Minibinder mutations against a PIN family toxin

The target was the PIN family toxin component of a toxin-antitoxin system from Pseudomonadota.

Target sequence: MRIVVDTNVFVSAALKDKSLPSIALHLTTQRAVLLKSVATEKQLLEVIARPYLASLIAAATSDWFKQLMAKAELVSITEKIAACRDTTDDKFLELAVNGHADFILTGDADLLVLNPFRGIPIVAPATFVQGASR

Starting binder: NSIIDELEKAIEAMTIEEIEEMIKELNTILRALKRRLRELEDLGEVSESTEEAIETIRDLIQITKILIFWFSFGLGIKRILEAEENQ

Structure prediction before any mutation:
């Protein structure tokens, strides 16, 4: 199973490491291939380095993100996509299409409204957690 | 963190309609922050005060996105639970 995870899902879940979203992410990333691009990796690392977030995220969680990025499959972006209202979110669609993702996990309404994108499901966190409970 | 714990408790106490209204308000704030960021970036002059404002707005954007995530997650869970109760 090949997955794309919106940066904000990782960041939001990181603020509570024993929450349902955080637990579901840990379990899924152990069994699935996490996809990354140069752009999505850069975005995650920049966001978690912001001083206010760095003070709220445990060092172990920051280390986990770095381990995830080291293990993630790097996808070369050969087809550009311009579909989102906020063009800064197009990178997740590009990653999913070029990387042949099985789904995109996001809480962003502007991405969710595009579901399915070229047959790729775009899944909200609550739906993702419900599916994992089975 | 206790901050997310308090947020989850507040969400649990809200109705679906109250959560939907909160998400709508947060998205309005997010759009305004993104618009302000574009305006500052388009100035082309990098003064210390402009750079500080840009960094502050970037932080506020990320904080607003985190709030939207947790309210939206709580909304989704409440909708799932109410659908199950009607069975």
């Amino acid at each position: 199973m090949r997955i794309v995870v919106d940066t904000n899902v990782f960041v939001s879940a990181a603020l509570k490491d024993k929450s349902l979203p955080s637990i579901a992410l840990h379990l899924t990333t152990q069994r699935a291939v996490l996809l990354k691009s140069v752009a999505t990796e850069k975005q995650l690392l920049e966001v978690i380095a912001r001083p206010y977030l760095a003070s709220l995220i445990a060092a172990a969680t920051s280390d986990w993100f770095k381990q995830l990025m080291a293990k993630a499959e790097l996808v070369s972006i050969t087809e550009k996509i311009a579909a989102c209202r906020d063009t800064t979110d197009d990178k997740f669609l590009e990653l999913a299409v070029n990387g042949h993702a099985d789904f995109i996990l996001t809480g962003d309404a502007d991405l969710l409204v595009l579901n399915p994108f070229r047959g790729i499901p775009i899944v909200a966190p609550a739906t993702f957690v419900q599916g994992a409970s089975r | 963190n206790s901050i997310i714990d308090e947020l989850e408790k507040a969400i649990e106490a809200m109705t679906i309609e109250e959560i939907e209204e909160m998400i709508k308000e947060l998205n309005t704030i997010l759009r305004a922050l993104k618009r302000r960021l574009r305006e500052l970036e388009d100035l082309g002059e990098v003064s210390e005060s402009t750079e500080e404002a840009i960094e502050t707005i970037r932080d506020l954007i990320q904080i607003t996105k985190i709030l939207i995530f947790w309210f939206s997650f709580g909304l989704g869970i409440k909708r799932i639970l109410e659908a199950e109760e009607n069975q």

All structures and binding effects reported here were predicted, and none were measured.

1. Scored R58K with I80V against the starting binder. Predicted verdict: gain. Both lay in binder helix 3. K58 rested against target R50, which the arginine had only grazed, and the smaller V80 kept target Q130 while trading A126 for S133. Binder N27 also gained a hydrogen bond to the target's A109 backbone, and binder K34 a salt bridge to target D89. Neither mutation could be credited alone, and both entered the template.

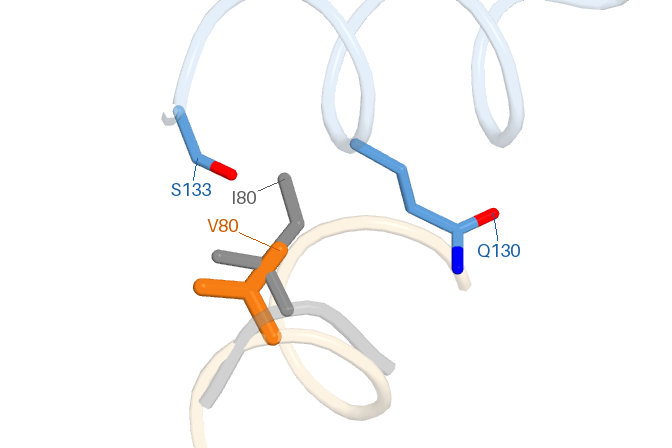
I80V near target Q130 and S133, with the old binder laid onto the new pose, the old side chain gray, the new one orange and target residues blue. Each close-up shows one of several predicted models, with close polar atoms joined by dashes; some don't hold up in repeat predictions, and the text doesn't count them.

2. The R31W, W70Q variant was built from the template and was predicted to be the weaker binder. In helix 2, W31 stayed against target R85 without the old like-charge pairing. In helix 3, Q70 kept the hydrogen bond to the target's S12 backbone but lost the indole's contacts with K16 and P21. The bond alone probably could not replace the ring. The template stood.

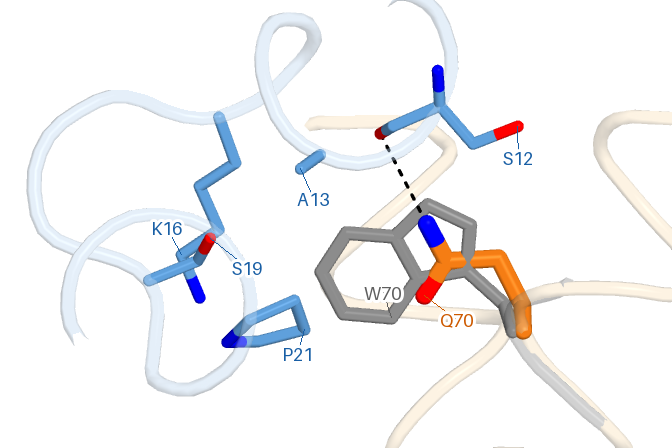
W70Q with target S12, K16 and P21.

3. N27Q and I77V were evaluated together, giving a tighter predicted binder than the template. One methylene longer than asparagine, Q27 hydrogen-bonded to the target backbone at G107 as well as A109. V77 only brushed target V129, where isoleucine had made firm contact, while nearby binder F73 gained target A24. The extra hydrogen bond was a plausible cause, though not isolated. Both mutations were kept.

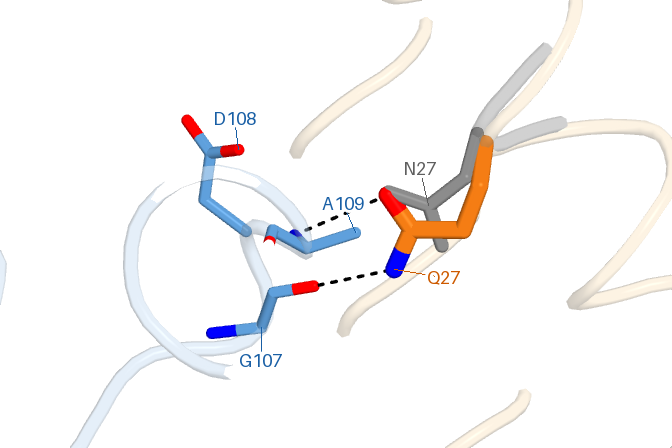
N27Q beside target G107, D108 and A109.

4. Swapped into the template, R35D and Q62E greatly impaired predicted binding. Binder position 35 had no stable target contact before or after. In helix 3, E62 kept target V47 but lost Y52 and the hydrogen bond to N8. A carboxylate cannot donate a hydrogen bond as an amide can, and may have been costly beside nonpolar side chains. Neither was kept.

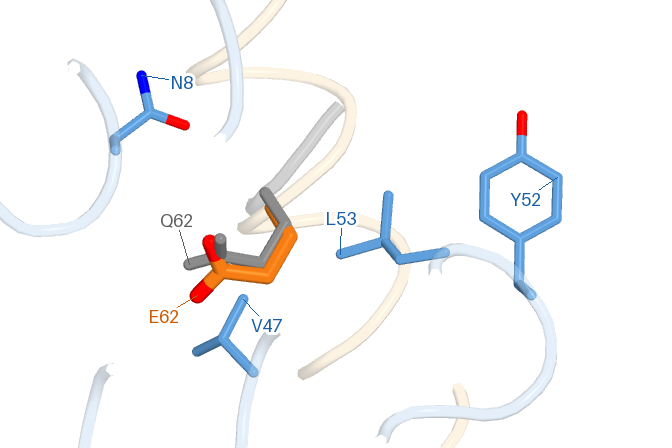
Q62E among target N8, V47, Y52 and L53.

5. Summary for K65A with F73R: a large predicted setback. The variant could not be placed reliably on the target, so its contacts were unknown. In the template, K65 had touched target N8 and paired with D108, while F73 had covered L20, P21, A24, P125 and V129. Removing a salt bridge or offering a charge to that hydrophobic patch could each have been responsible. The template stood.

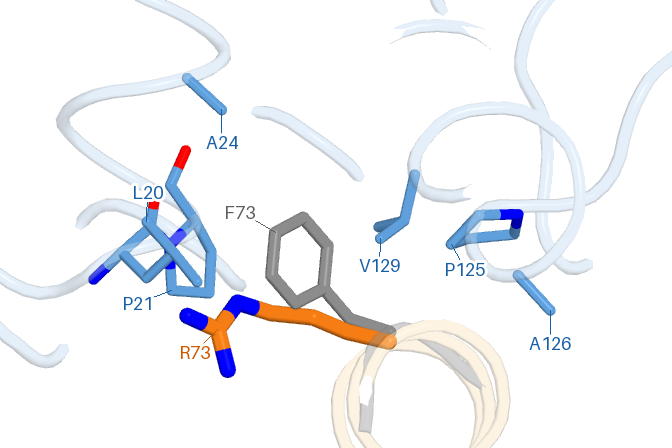
F73R near target L20, P21, A24, P125 and V129, with the variant laid onto the earlier design's pose.

6. Scored D59W with F69S. Predicted verdict: heavy loss. W59 still met target Y52 but could not form the salt bridge to R50, and binder E55 lost R50 too. F69, midway along helix 3, had spanned target V9, S12, A13, P21 and P125, whereas the small, polar serine reached only V9. Both the lost charge pairs and the vacated surface probably mattered. Both mutations were dropped.

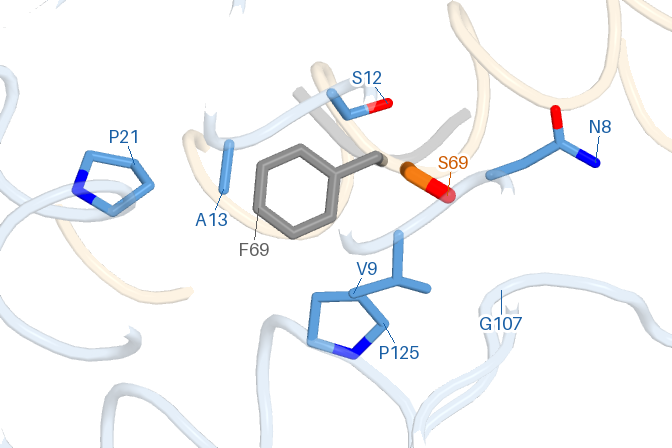
F69S among target V9, S12, A13, P21 and P125.

7. The D5N, R38N variant was built from the template and came out much the weaker binder in prediction. In helix 1, N5 reduced a salt bridge with target K16 to a hydrogen bond. In helix 2, N38 lost a faint contact with target R85. Binder Q27 also let go of target G107 and A109, suggesting a disturbance beyond these modest local changes. The variant was discarded.

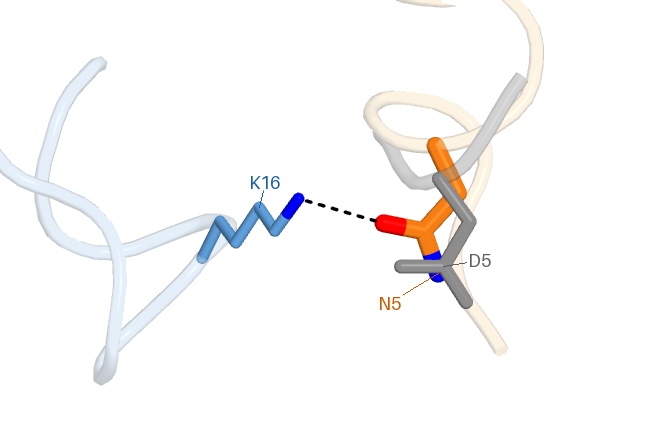
D5N beside target K16.

8. K58D and W70Y were evaluated next, and the modelled binder was far looser than the template. D58 formed a salt bridge with target R50, but binder E55 lost its own, so one pairing apparently just replaced another. Y70 kept the hydrogen bond to the target's S12 backbone, yet its smaller ring gave up K16 and P21, as glutamine had. Neither was carried forward.

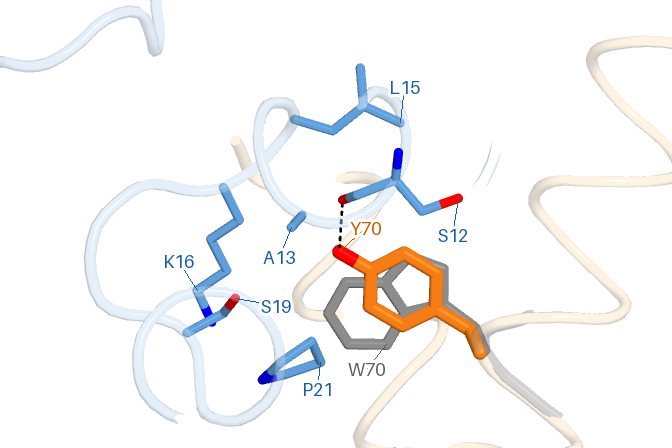
W70Y with target S12, K16 and P21.

9. Swapped into the template, K34V and D59E sharply impaired predicted binding. No dependable binding arrangement emerged. From helix 2, K34 had formed salt bridges with target D86, D89, D108 and D110, an acidic cluster that valine could neither reach well nor neutralize. That seemed the likelier cause, although lengthening D59, a partner of target R50, might also have hurt. The template stood.

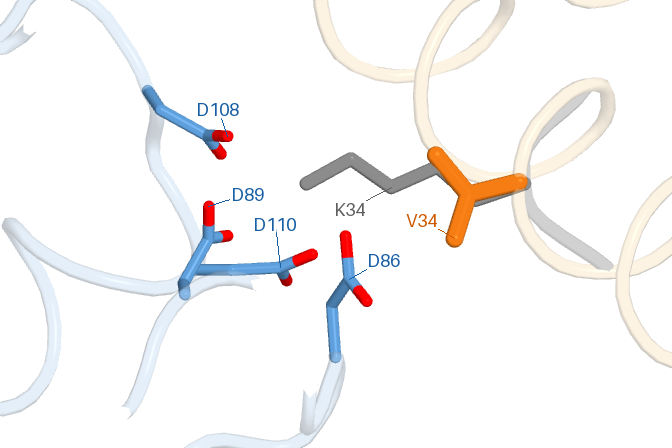
K34V near target D86, D89, D108 and D110, with the variant laid onto the earlier design's pose.

10. Summary for D5Y, Q62W, L75S and G76I: a major predicted setback. Y5 lost target K16, and S75 lost target A126, which I76 now touched. The bulky W62 spread over target T7, N8, Q43, V47 and L53 but gave up the hydrogen bond to N8. The binder shifted and its Q27 came away from target G107 and A109, so the added bulk may have displaced it. All four were dropped.

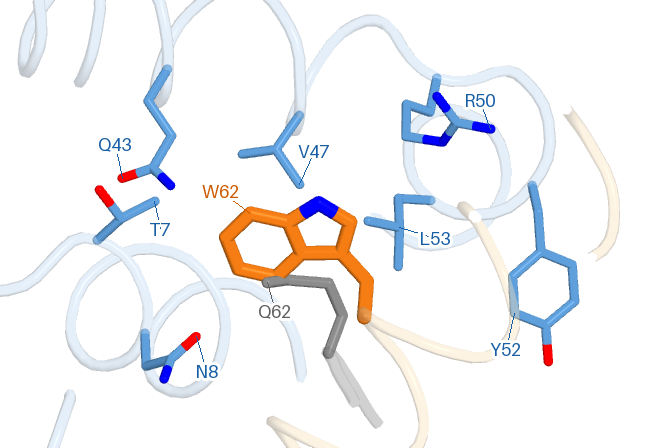
Q62W among target T7, N8, Q43, V47 and L53.

11. Scored R35D, S49E, L67K and R79L. Predicted verdict: gain. This time D35 formed a salt bridge with target R85, complementing a charge that arginine would have repelled. Late in helix 3, L79 stayed against target Q130 without the former hydrogen bond. Binder positions 49 and 67 had no lasting target contact before or after. The new bridge may have helped, and the result cast suspicion on Q62E in variant 4. All four entered the template.

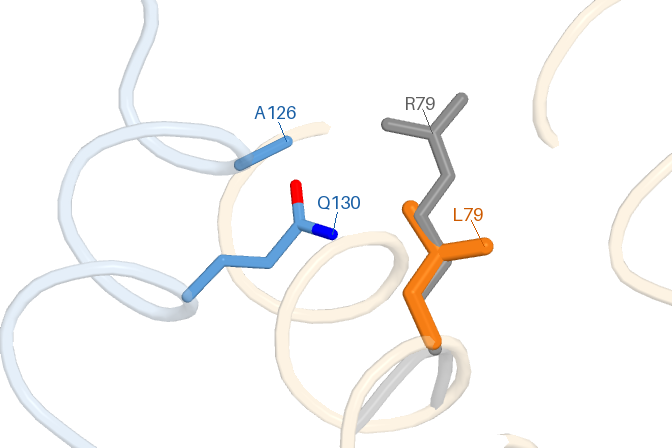
R79L near target A126 and Q130.

12. The D35Q, I66L, I68V, F69I variant was built from the new template and was the weaker predicted binder. Neutral Q35 lost the salt bridge to target R85. L66 traded target L15 for V11, and V68 still met target G107. I69 kept target V9 and S12 and added N8, but lost A13, P21 and P125, suggesting that hydrophobicity without the ring's reach was insufficient. Blame could not be apportioned, and none was kept.

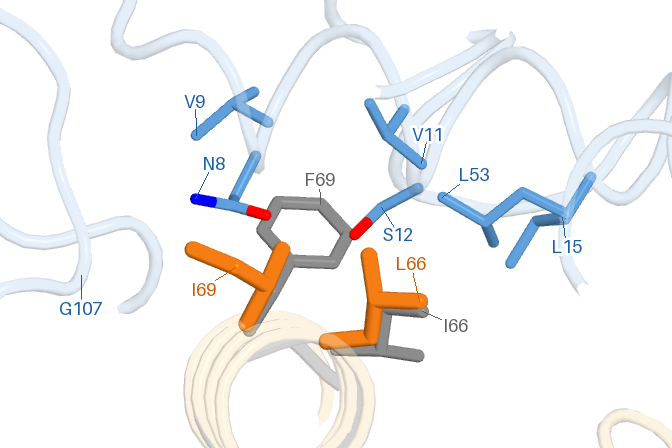
F69I and I66L among target N8, V9, V11, S12 and L15.

13. R31Y and I66M were evaluated together, and the result was expected to bind more loosely than the template. Y31 lay against target R85 and D110, shedding the like-charge pairing with the first but also the salt bridge with the second. M66 touched target S12 and L15 just as isoleucine had. The lost bridge was the clearer explanation, though methionine's flexibility might have cost something. The template stood.

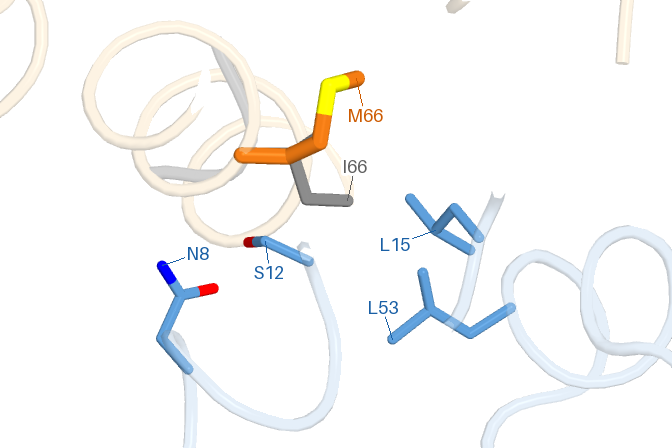
I66M beside target S12 and L15.

14. Swapped into the template, I68V and F73D severely impaired predicted binding. V68 lost target G107. D73 abandoned the hydrophobic patch of target L20, P21, A24 and V129 and paired with K16, which binder D5 then no longer bridged. Together with F73R, this suggested that neither charge suited the position, although neither was tested alone. Both mutations were dropped.

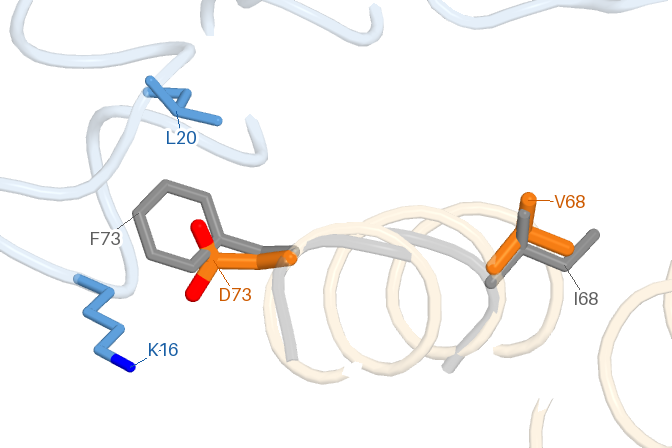
F73D and I68V with target K16 and L20, the old binder laid onto the new pose.

15. Summary for M14A, E21A, Q62E and W70K: a predicted setback. Binder positions 14 and 21 stayed clear of the target, and E62 matched glutamine's contacts with target V47 and L53. K70 lost the hydrogen bond to the target's S12 backbone and only skimmed S12, S19 and P21. Losing the indole again seemed the likeliest cause, with the charge at 62 a possible contributor. None was kept.

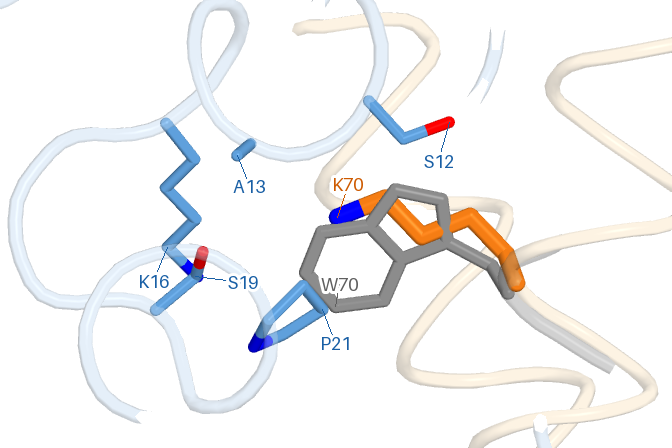
W70K with target S12, K16, S19 and P21.

16. Scored Q27Y with F69Q. Predicted verdict: heavy loss. Y27 kept the hydrogen bond to the target's A109 backbone but not to G107. Q69 bonded to G107 instead, leaving the surface from V9 to P125 that phenylalanine had covered. Binder K34 and D35 also lost salt bridges. As with serine, a polar group appeared a poor substitute for the ring. The template stood.

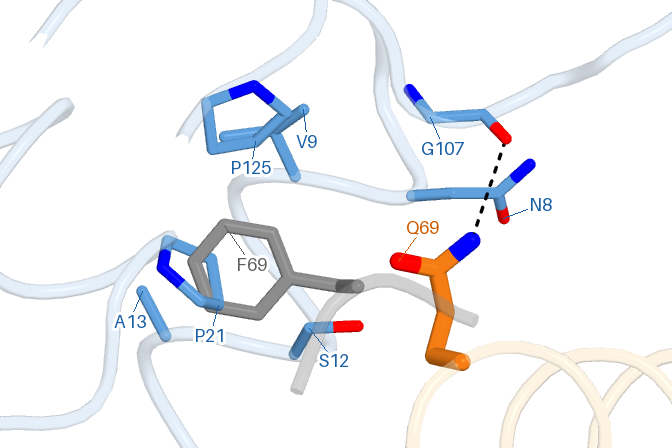
F69Q among target V9, S12, P21, G107 and P125.

17. The I3M, K58Y variant was built from the template and was predicted to be neither appreciably stronger nor weaker. In helix 1, M3 only grazed target L15 and Y52, remaining as peripheral as isoleucine. Y58 lay against target R50 as lysine had, without the like charge. Any relief may have been small, or offset by binder Q62 losing target V47. The template was retained.

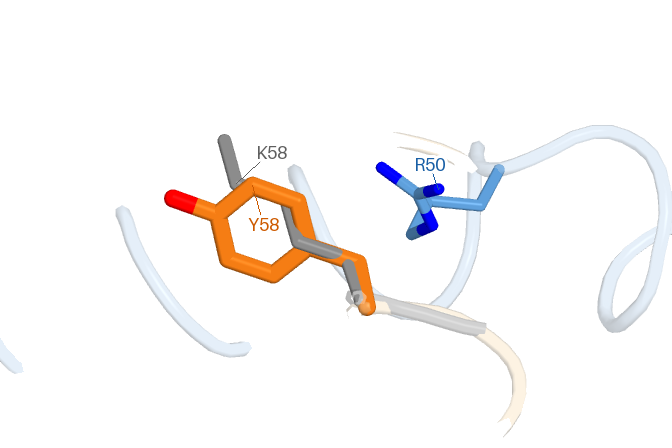
K58Y beside target R50.

18. I63G and S72R were evaluated together, giving a far looser predicted binder than the template. G63 kept only a trace of contact with target Y52, and glycine may also have destabilized helix 3. The small S72 had nestled against target P125 and hydrogen-bonded to the A126 backbone. R72 reached to target G107 instead, and binder Q27 lost G107 and A109, perhaps crowded out. Neither was kept.

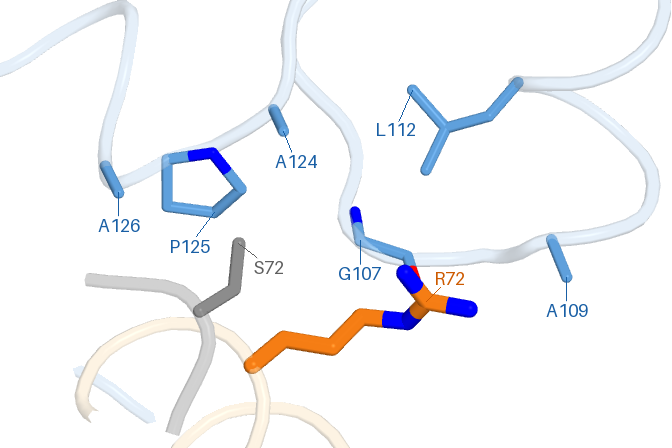
S72R near target G107, A109, P125 and A126.

The best design was variant 11, predicted to bind far better than the starting binder, with a confidently modelled interface. It carried N27Q, R35D, S49E, R58K, L67K, I77V, R79L and I80V.

Final binder: NSIIDELEKAIEAMTIEEIEEMIKELQTILRALKDRLRELEDLGEVSEETEEAIETIKDLIQITKIKIFWFSFGLGVKLVLEAEENQ

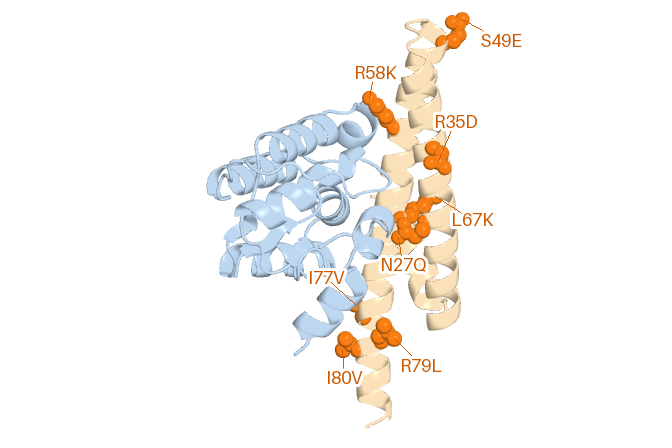
The whole final complex, with the target pale blue, the binder pale orange and side chains that differ from the start as orange spheres.

Since mutations always came in groups, preferences at single positions remained inferences. The predictions favored an aromatic center on binder helix 3: F69 over target V9, S12, A13, P21 and P125, F73 over L20, P21, A24 and V129, and W70 both touching K16 and P21 and bonding to the S12 backbone. Around it they favored isoleucines at 63 and 66 against target Y52 and L15, a neutral Q62, and a small S72 beside target P125 and A126.

At the edges, they favored matched polar partners: binder K34 in the target's acidic cluster, R31 by D110, D35 by R85, D5 and E8 by K16, E55 and D59 by R50, and Q27 reaching the G107 and A109 backbone. Binder positions 3 and 58 appeared to tolerate methionine and tyrosine. The predictions argued against shrinking or charging the aromatic center, removing established salt bridges, and adding bulk at 62 or 72, even when the replacement made new contacts of its own.